The target is a protein from Sphingomonadales annotated as an antibiotic biosynthesis monooxygenase.

Target sequence: MIRSARWIELVACPGRERDVAAFLIDALPVAQRDEGVRCWFGIRLDHSTFAIFYAFDSGEVGEAQFSAAFAEVLKDRSGSLLSQEPKIRSADVLAAKLREGD

The binder was a nanobody of 121 residues, numbered here sequentially along the chain rather than by an antibody scheme.

Starting design: QVQLVETGGGSVQAGDSLTLSCAASERLSSFDLLGWYRQVPGKEREPVAALLTRSGKTNYADSVEGRFTISRDNAKNTMYLRMSSLKPEDTAVYYCAAYRFGSSGRLYEYWGQGTQVTVSS

A model of the two together, with the target as the first chain:
Amino acid sequence: MIRSARWIELVACPGRERDVAAFLIDALPVAQRDEGVRCWFGIRLDHSTFAIFYAFDSGEVGEAQFSAAFAEVLKDRSGSLLSQEPKIRSADVLAAKLREGD
Amino acid sequence: QVQLVETGGGSVQAGDSLTLSCAASERLSSFDLLGWYRQVPGKEREPVAALLTRSGKTNYADSVEGRFTISRDNAKNTMYLRMSSLKPEDTAVYYCAAYRFGSSGRLYEYWGQGTQVTVSS
């Protein structure tokens, strides 16, 4: 049962917005291989602001190995790709609906 | 052109240890993330272990934590997966992987060809 989530806010440096978008698109296959991740979204909120939202089961580490590792690599890109450090928030999932079987 | 080559696979008994090697054609410090995946026939590849090249931090799948260790030798451009207390469910093809974040935001993903590990009860 999905019980936990992460929200990661990413603010692109001026002129780097397309680069942040490209990173989010390229990261999808990594998230797809992470079986601990029940859903994953790369999101653009406005011109310069992006987010990653992903959710996982309660009682698992949820931060599957490569998803957690990529969050750490993004912190290293502050000042070159991102205008500030990523803002990471943990959340309890109170309710969720995902279609089974797609 | 980046090349990754795994060696060290084989057949062992439950409880044995085995060390896999992955030789890279470039310096390991040129990548942002190093890792090992494994694949059982009929299933997708799953992550096993990861190593952040700048910090040296490591992460492991819950199923292998405490039994497997990822490490590297930068002088030899080689990363390792030391596997101890092997179980039949560790039987899989093991792949090494490396990732590089390009300056344009692109993520480059590189894979080895895989090495078979078979653990008999």

The site was largely helical. The target offered nonpolar side chains at Phe23, Val30, Phe66, Phe70 and Val73, along with charged ones at Asp26, Arg33, Glu72, Asp76 and Arg77. The starting nanobody met this surface with all three CDR loops and part of its framework.

Every structure and outcome described here was computed, and none was measured in an experiment. Each mutant was compared with its parent, the best design up to that point, and a substitution was carried forward only where stated.

## Mutant 1: Arg54Lys

Arg54Lys, in CDR2, left the ranking essentially unchanged. Lysine rested against the target's Asp76 as arginine had, and the binder's Pro47 picked up a contact with the target's Gln65. Both side chains are long and positive, which may have made them interchangeable in this setting.

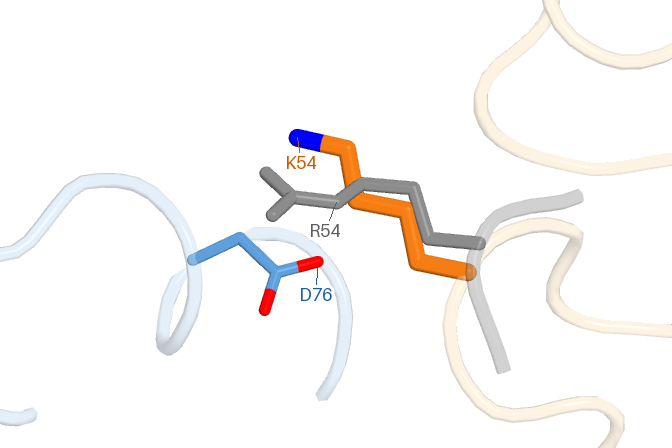
Arg54Lys beside the target's Asp76, with the old side chain in gray, the new one in orange and target residues in blue. Throughout, dashed lines are the polar contacts of just the one model drawn; only those that persist from model to model count as bonds in the text.

## Mutant 2: Lys57Tyr

With Lys57Tyr in CDR2, the design ranked far lower. Lysine had formed a salt bridge with the target's Glu72, and the mutant could not be placed reliably on the target. Either the lost charge or the bulky ring could have been responsible.

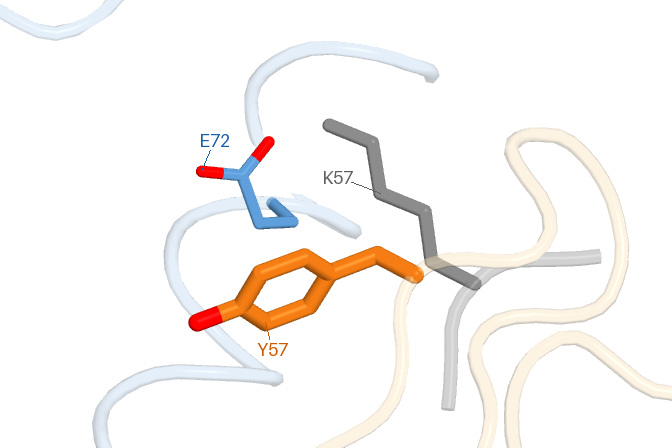
Lys57Tyr and the target's Glu72.

## Mutant 3: Ala50Ile, Arg54Glu, Phe101Gln

Together, Ala50Ile, Arg54Glu and Phe101Gln were predicted to be harmful, and no dependable binding mode emerged. In the parent, Ala50 touched the target's Phe66, Arg54 lay against Asp76, and CDR3's Phe101 nestled among Phe23, Phe70, Val73 and Arg77. Added bulk, an acid beside an acid and a polar group in greasy surroundings were all plausible causes.

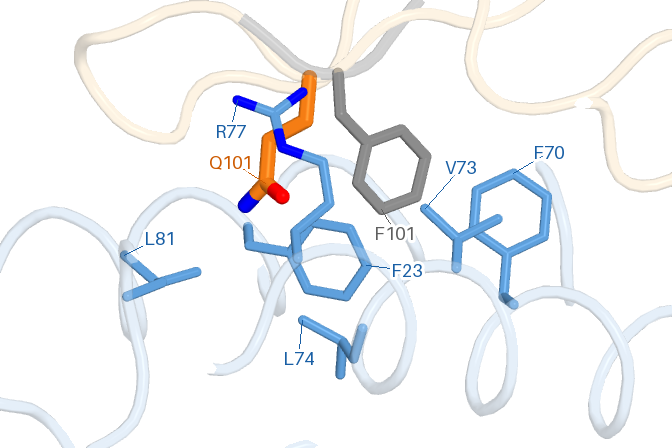
Phe101Gln among the target's Phe23, Phe70, Val73 and Arg77.

## Mutant 4: Phe101Tyr

Phe101Tyr made the modelled interface deteriorate sharply. The ring's contacts with the target's Phe23, Phe70, Val73 and Arg77 gave way to an uncertain placement of the whole binder. Tyrosine adds only a hydroxyl, so this pocket probably lacked either room or a hydrogen-bond partner for it.

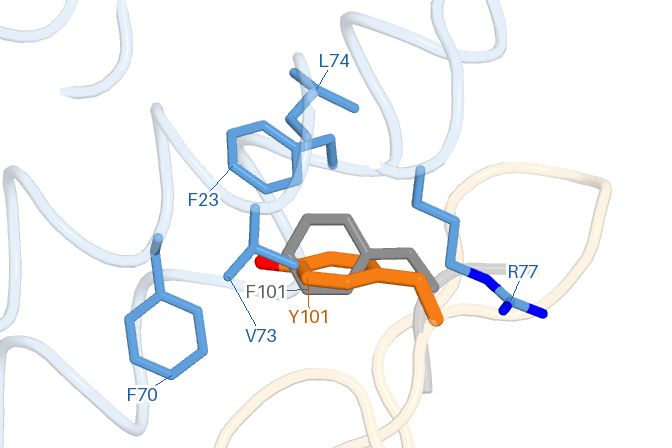
Phe101Tyr with the target's Phe23, Phe70, Val73 and Arg77.

## Mutant 5: Arg106Lys

Predicted affinity fell steeply with Arg106Lys in CDR3. Arginine had made a salt bridge to the target's Asp26, whereas the mutant had no trustworthy docked structure. Since the charge was preserved, arginine's reach and its flat guanidinium group, which can engage both oxygens of a carboxylate, may have mattered.

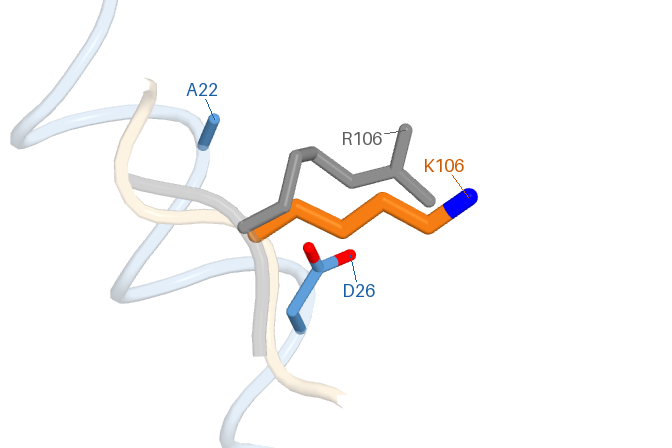
Arg106Lys near the target's Ala22 and Asp26.

## Mutant 6: Gly105Tyr

Gly105Tyr, also in CDR3, ranked much worse. Glycine had only grazed the target's Arg16, Asp19, Ala22, Phe23 and Asp26, yet replacing it left the binding mode unresolved. The loop may have passed too close to the helix to fit a ring, or needed backbone angles that glycine adopts easily.

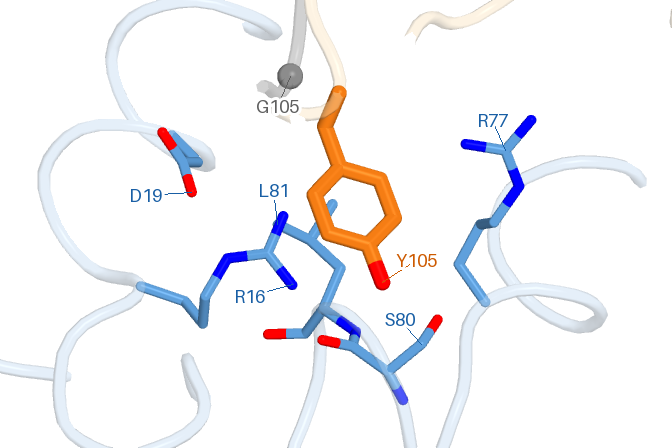
Gly105Tyr laid onto the parent's pose, near the target's Arg16, Asp19, Arg77 and Leu81.

## Mutant 7: Tyr99Met

The CDR3 substitution Tyr99Met lowered predicted affinity. Tyrosine had contacted the target's Val30, Phe66 and Phe70 and hydrogen-bonded to Arg33, while methionine kept only Val30. The binder's Leu33 and Leu107 also lost touch with Phe70, although its Gly102 gained a backbone hydrogen bond to Arg77. The broad ring apparently helped hold a nonpolar cluster together.

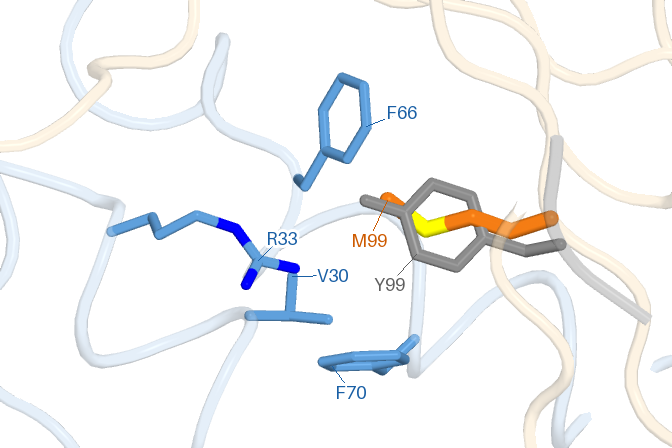
Tyr99Met with the target's Val30, Arg33, Phe66 and Phe70.

## Mutant 8: Asp32His, Lys57Ser, Tyr99Phe

The combination of Asp32His, Lys57Ser and Tyr99Phe was predicted to be harmless, though no improvement. His32 in CDR1 stayed against the target's Val73 without the salt bridge to Arg77, Ser57 made no lasting contact, and Phe99 retained only Phe66.

The binder shifted, and new contacts, including a hydrogen bond from its Ser55 to the target's Glu72, may have offset the losses. Lys57's salt bridge was dispensable in this arrangement, hinting that tyrosine's bulk had contributed to the earlier result there.

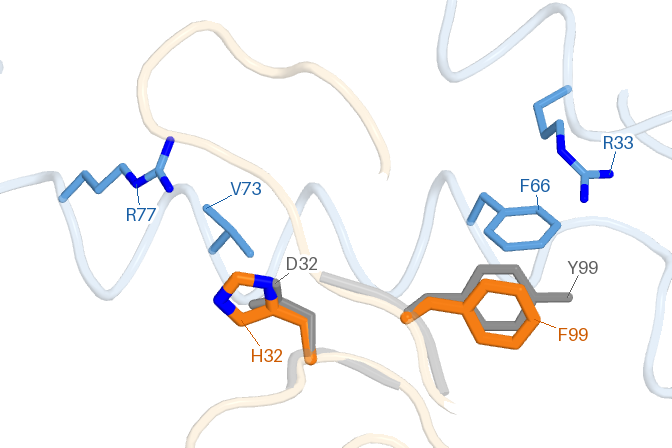
Tyr99Phe and Asp32His with the target's Arg33, Phe66, Val73 and Arg77, the old binder laid onto the new pose.

## Mutant 9: Ala50Leu, Ser104Arg, Glu109Asp

A mutant carrying Ala50Leu, Ser104Arg and Glu109Asp ranked far below the parent, and its position on the target was unclear. Leucine may have crowded the target's Phe66, and arginine brought positive charge to where serine had brushed Arg16 and Asp19. Aspartate shortened the CDR3 side chain that had paired with Arg33. These effects could not be separated.

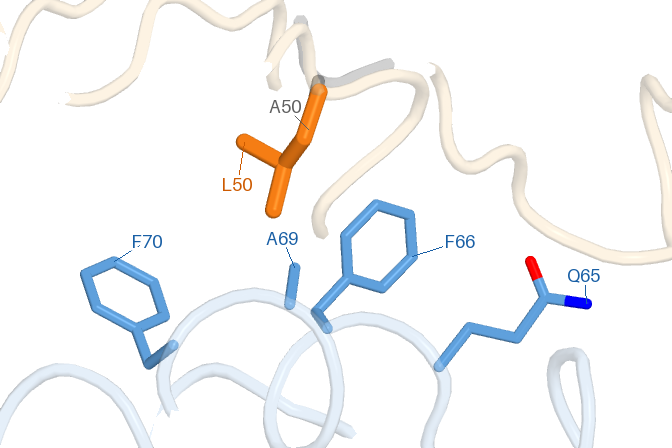
Ala50Leu beside the target's Gln65, Phe66, Ala69 and Phe70.

## Mutant 10: Tyr99Arg, Leu107Phe, Glu109Asp

The modelled interface deteriorated greatly under Tyr99Arg, Leu107Phe and Glu109Asp, leaving no credible complex. Tyr99 and Glu109 had both bonded to the target's Arg33, so one partner became a like charge and the other grew shorter. Phenylalanine also added bulk where Leu107 had met Asp26 and Phe70. Any of these could have contributed.

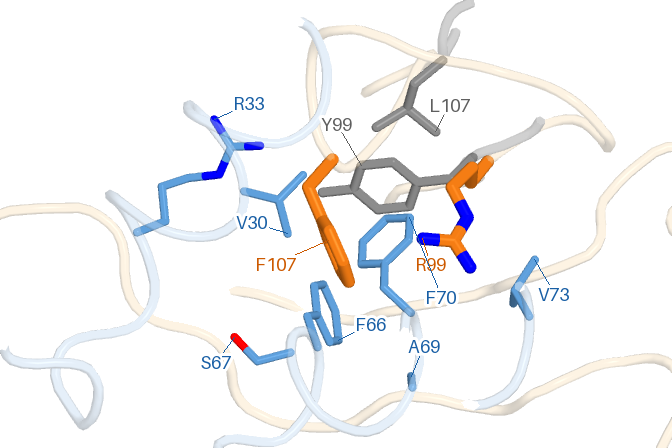
Leu107Phe and Tyr99Arg laid onto the parent's pose, with the target's Val30, Arg33, Phe66 and Phe70.

## Mutant 11: Leu107Gln

Leu107Gln alone was predicted to be very harmful. This CDR3 leucine had lain against the target's Asp26 and Phe70, with a backbone hydrogen bond to Asp26, and the mutant found no well-defined fit. Glutamine has the same backbone and a similar size, so its polar amide was the likely problem.

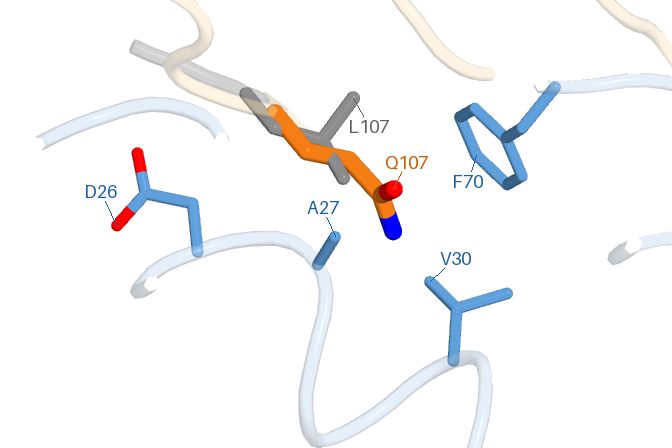
Leu107Gln laid onto the parent's pose, with the target's Asp26, Ala27, Val30 and Phe70.

## Mutant 12: Leu52Trp, Gly105Arg, Arg106Asn

Combining Leu52Trp, Gly105Arg and Arg106Asn sent predicted affinity far down, and the docking became unreliable. Tryptophan enlarged a CDR2 residue that had touched the target's Ala69 and Glu72, arginine replaced the close-lying glycine, and asparagine removed the charge facing Asp26. The result agreed with the single substitutions at 105 and 106 but said little about tryptophan.

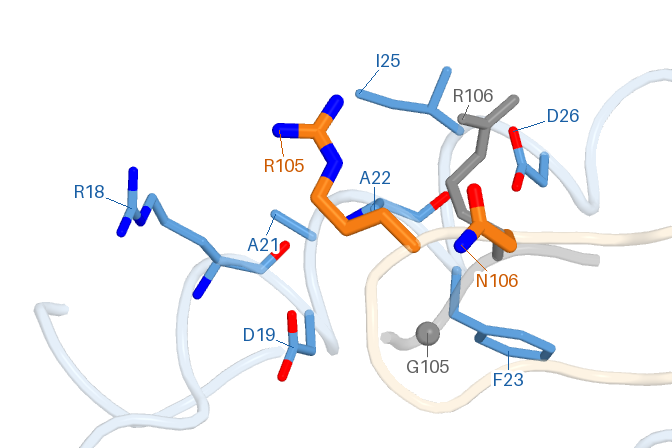
Gly105Arg and Arg106Asn laid onto the parent's pose, along the target's Asp19, Ala22, Phe23 and Asp26.

## Mutant 13: Asp32Ala, Arg54Thr, Ser104Pro

With Asp32Ala, Arg54Thr and Ser104Pro, the design ranked much lower and yielded no convincing bound structure. Alanine could not keep the salt bridge to the target's Arg77, threonine offered less reach toward Asp76, and proline may have constrained CDR3. That salt bridge had also vanished in mutant 8 without penalty, so it was not an obvious sole cause.

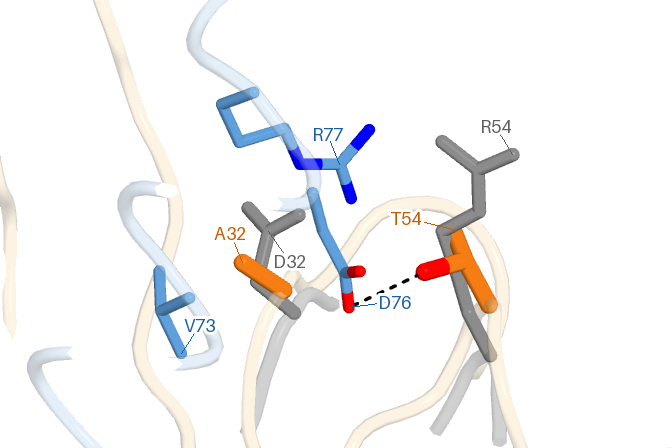
Asp32Ala and Arg54Thr facing the target's Val73, Asp76 and Arg77.

## Mutant 14: Phe101Leu, Ser103Asp, Ser104Thr

Phe101Leu, Ser103Asp and Ser104Thr together improved the modelled interface greatly, and this mutant became the parent. Leu101 gave up the target's Phe70 but kept Phe23, Val73 and Arg77, including the backbone hydrogen bond to Arg77. Asp103 preserved serine's backbone hydrogen bond to Arg16, and Thr104 added a faint contact with Ala22.

Leucine may have fitted the pocket more comfortably, and aspartate's charge may have suited nearby Arg16. The contacts changed too little to explain so large a gain, however, and no single substitution could be credited.

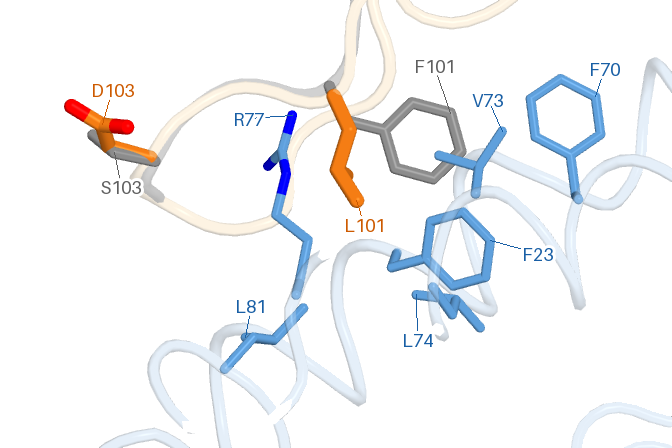
Phe101Leu and Ser103Asp, with the target's Phe23, Phe70, Val73 and Arg77.

## Mutant 15: Asn59Asp

Asn59Asp, in CDR2, ranked about level with the new parent. Asparagine had only skimmed the target's Ala69 in that parent, and aspartate sat near the like-charged Glu63. The absence of a clear penalty suggested a loosely held position, where water could screen the repulsion.

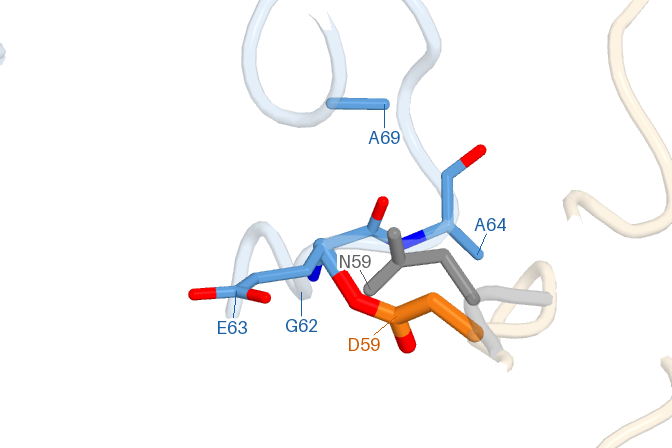
Asn59Asp near the target's Glu63, Ala64 and Ala69.

## Mutant 16: Leu101His

Predicted affinity dropped heavily with Leu101His. Histidine touched the target's Phe23 and Val73 and reached Phe70, but lost both the packing and the backbone hydrogen bond with Arg77. Taken with the tyrosine and glutamine mutants, this suggested a pocket that preferred a pure hydrocarbon side chain.

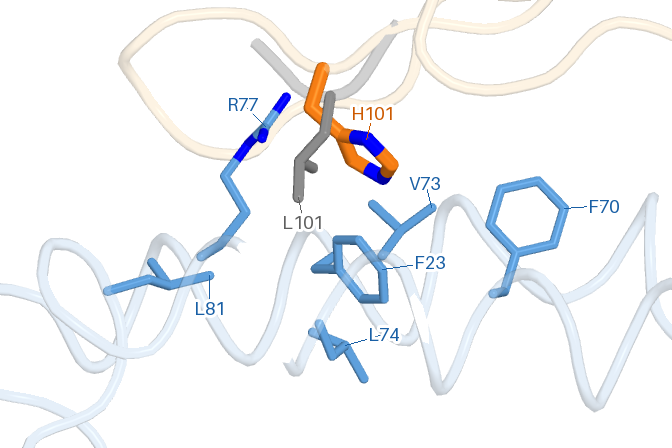
Leu101His among the target's Phe23, Phe70, Val73 and Arg77.

## Mutant 17: Leu107Lys

The Leu107Lys mutant ranked far worse. In this parent, leucine contacted the target's Phe23, Asp26 and Phe70, while the lysine version could not be positioned with any certainty. Although Asp26 was close, burying a charge beside two phenylalanines probably cost more than an ion pair could return.

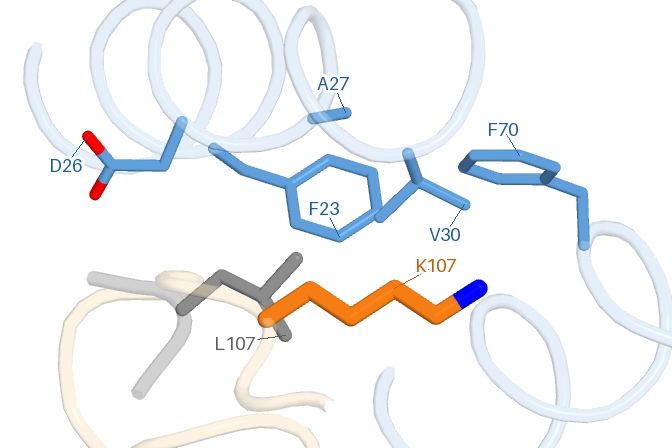
Leu107Lys with the target's Phe23, Asp26, Val30 and Phe70.

## Mutant 18: Arg54Lys

Made on the current parent, Arg54Lys ranked higher and was carried forward. Arginine had formed a salt bridge with the target's Asp76 while lying near the like-charged Arg77. Lysine still touched Asp76 and remained near Arg77, but lost the salt bridge, so the contacts did not explain the gain. The same substitution had been neutral in mutant 1, a reminder that its effect could depend on the rest of the binder.

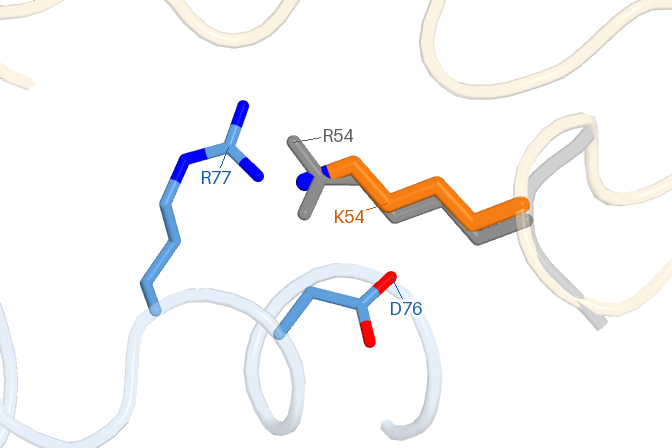
Arg54Lys beside the target's Asp76 and Arg77.

## Mutant 19: Leu107His

Leu107His caused a large deterioration in the modelled interface. Histidine hydrogen-bonded to the backbone of the target's Phe23 and touched Phe23, Asp26 and Ala27, but lost leucine's Phe70 contact and its backbone bond to Asp26. The binder's Tyr37, Pro47 and Tyr99 also parted from the target's Arg33, Asp34 and Val30, respectively. As with glutamine and lysine, a polar group seemed a poor replacement for leucine's nonpolar surface.

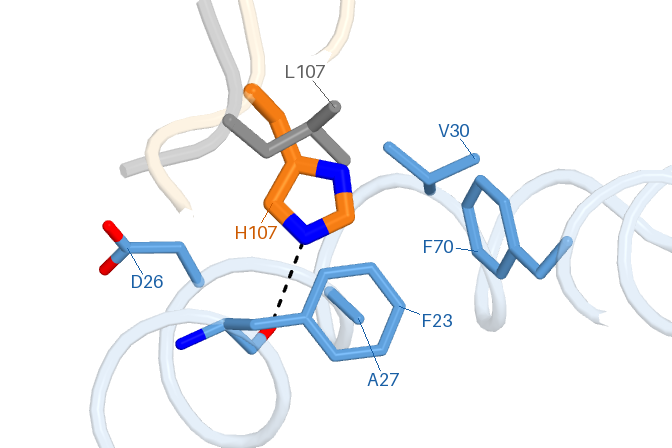
Leu107His with the target's Phe23, Asp26, Ala27 and Phe70.

## What the target wants from a binder

The best design was mutant 18, which carried Arg54Lys, Phe101Leu, Ser103Asp and Ser104Thr. It ranked far above the start, and its interface was predicted with confidence.

Final design: QVQLVETGGGSVQAGDSLTLSCAASERLSSFDLLGWYRQVPGKEREPVAALLTKSGKTNYADSVEGRFTISRDNAKNTMYLRMSSLKPEDTAVYYCAAYRLGDTGRLYEYWGQGTQVTVSS

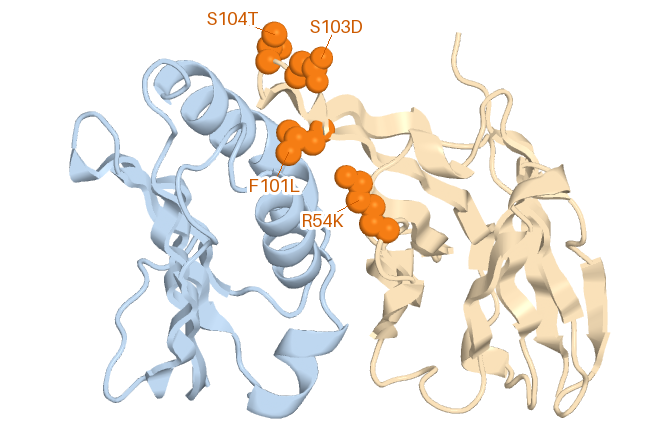
The whole final complex, with the target in pale blue, the binder in pale orange and the side chains that differ from the start as orange spheres.

The predictions favored a nonpolar core supplied largely by CDR3. Leu101 met the target's Phe23, Val73 and Arg77, Leu107 covered Phe23 and Phe70, and Tyr99 spanned Val30, Phe66 and Phe70. Positions 101 and 107 called for hydrocarbon side chains, and position 99 did best with an aromatic ring. The binder's Leu33, Tyr37, Pro47 and Ala50 completed the packing around the target's Phe66.

Around this core, the favored design paired its Arg106 with the target's Asp26, Glu109 with Arg33 and Asp32 with Arg77, though only the first pairing was tested by a single substitution. It kept Gly105, whose backbone hydrogen-bonded to that of the target's Phe23, and had Asp103 and Thr104 near Arg16 and Lys54 against Asp76. Position 59 tolerated either asparagine or aspartate.

The predictions argued against polar or charged groups at 101 and 107, even a single added hydroxyl, and against large side chains at 105. They also disfavored lysine at 106, methionine at 99 and tyrosine at 57.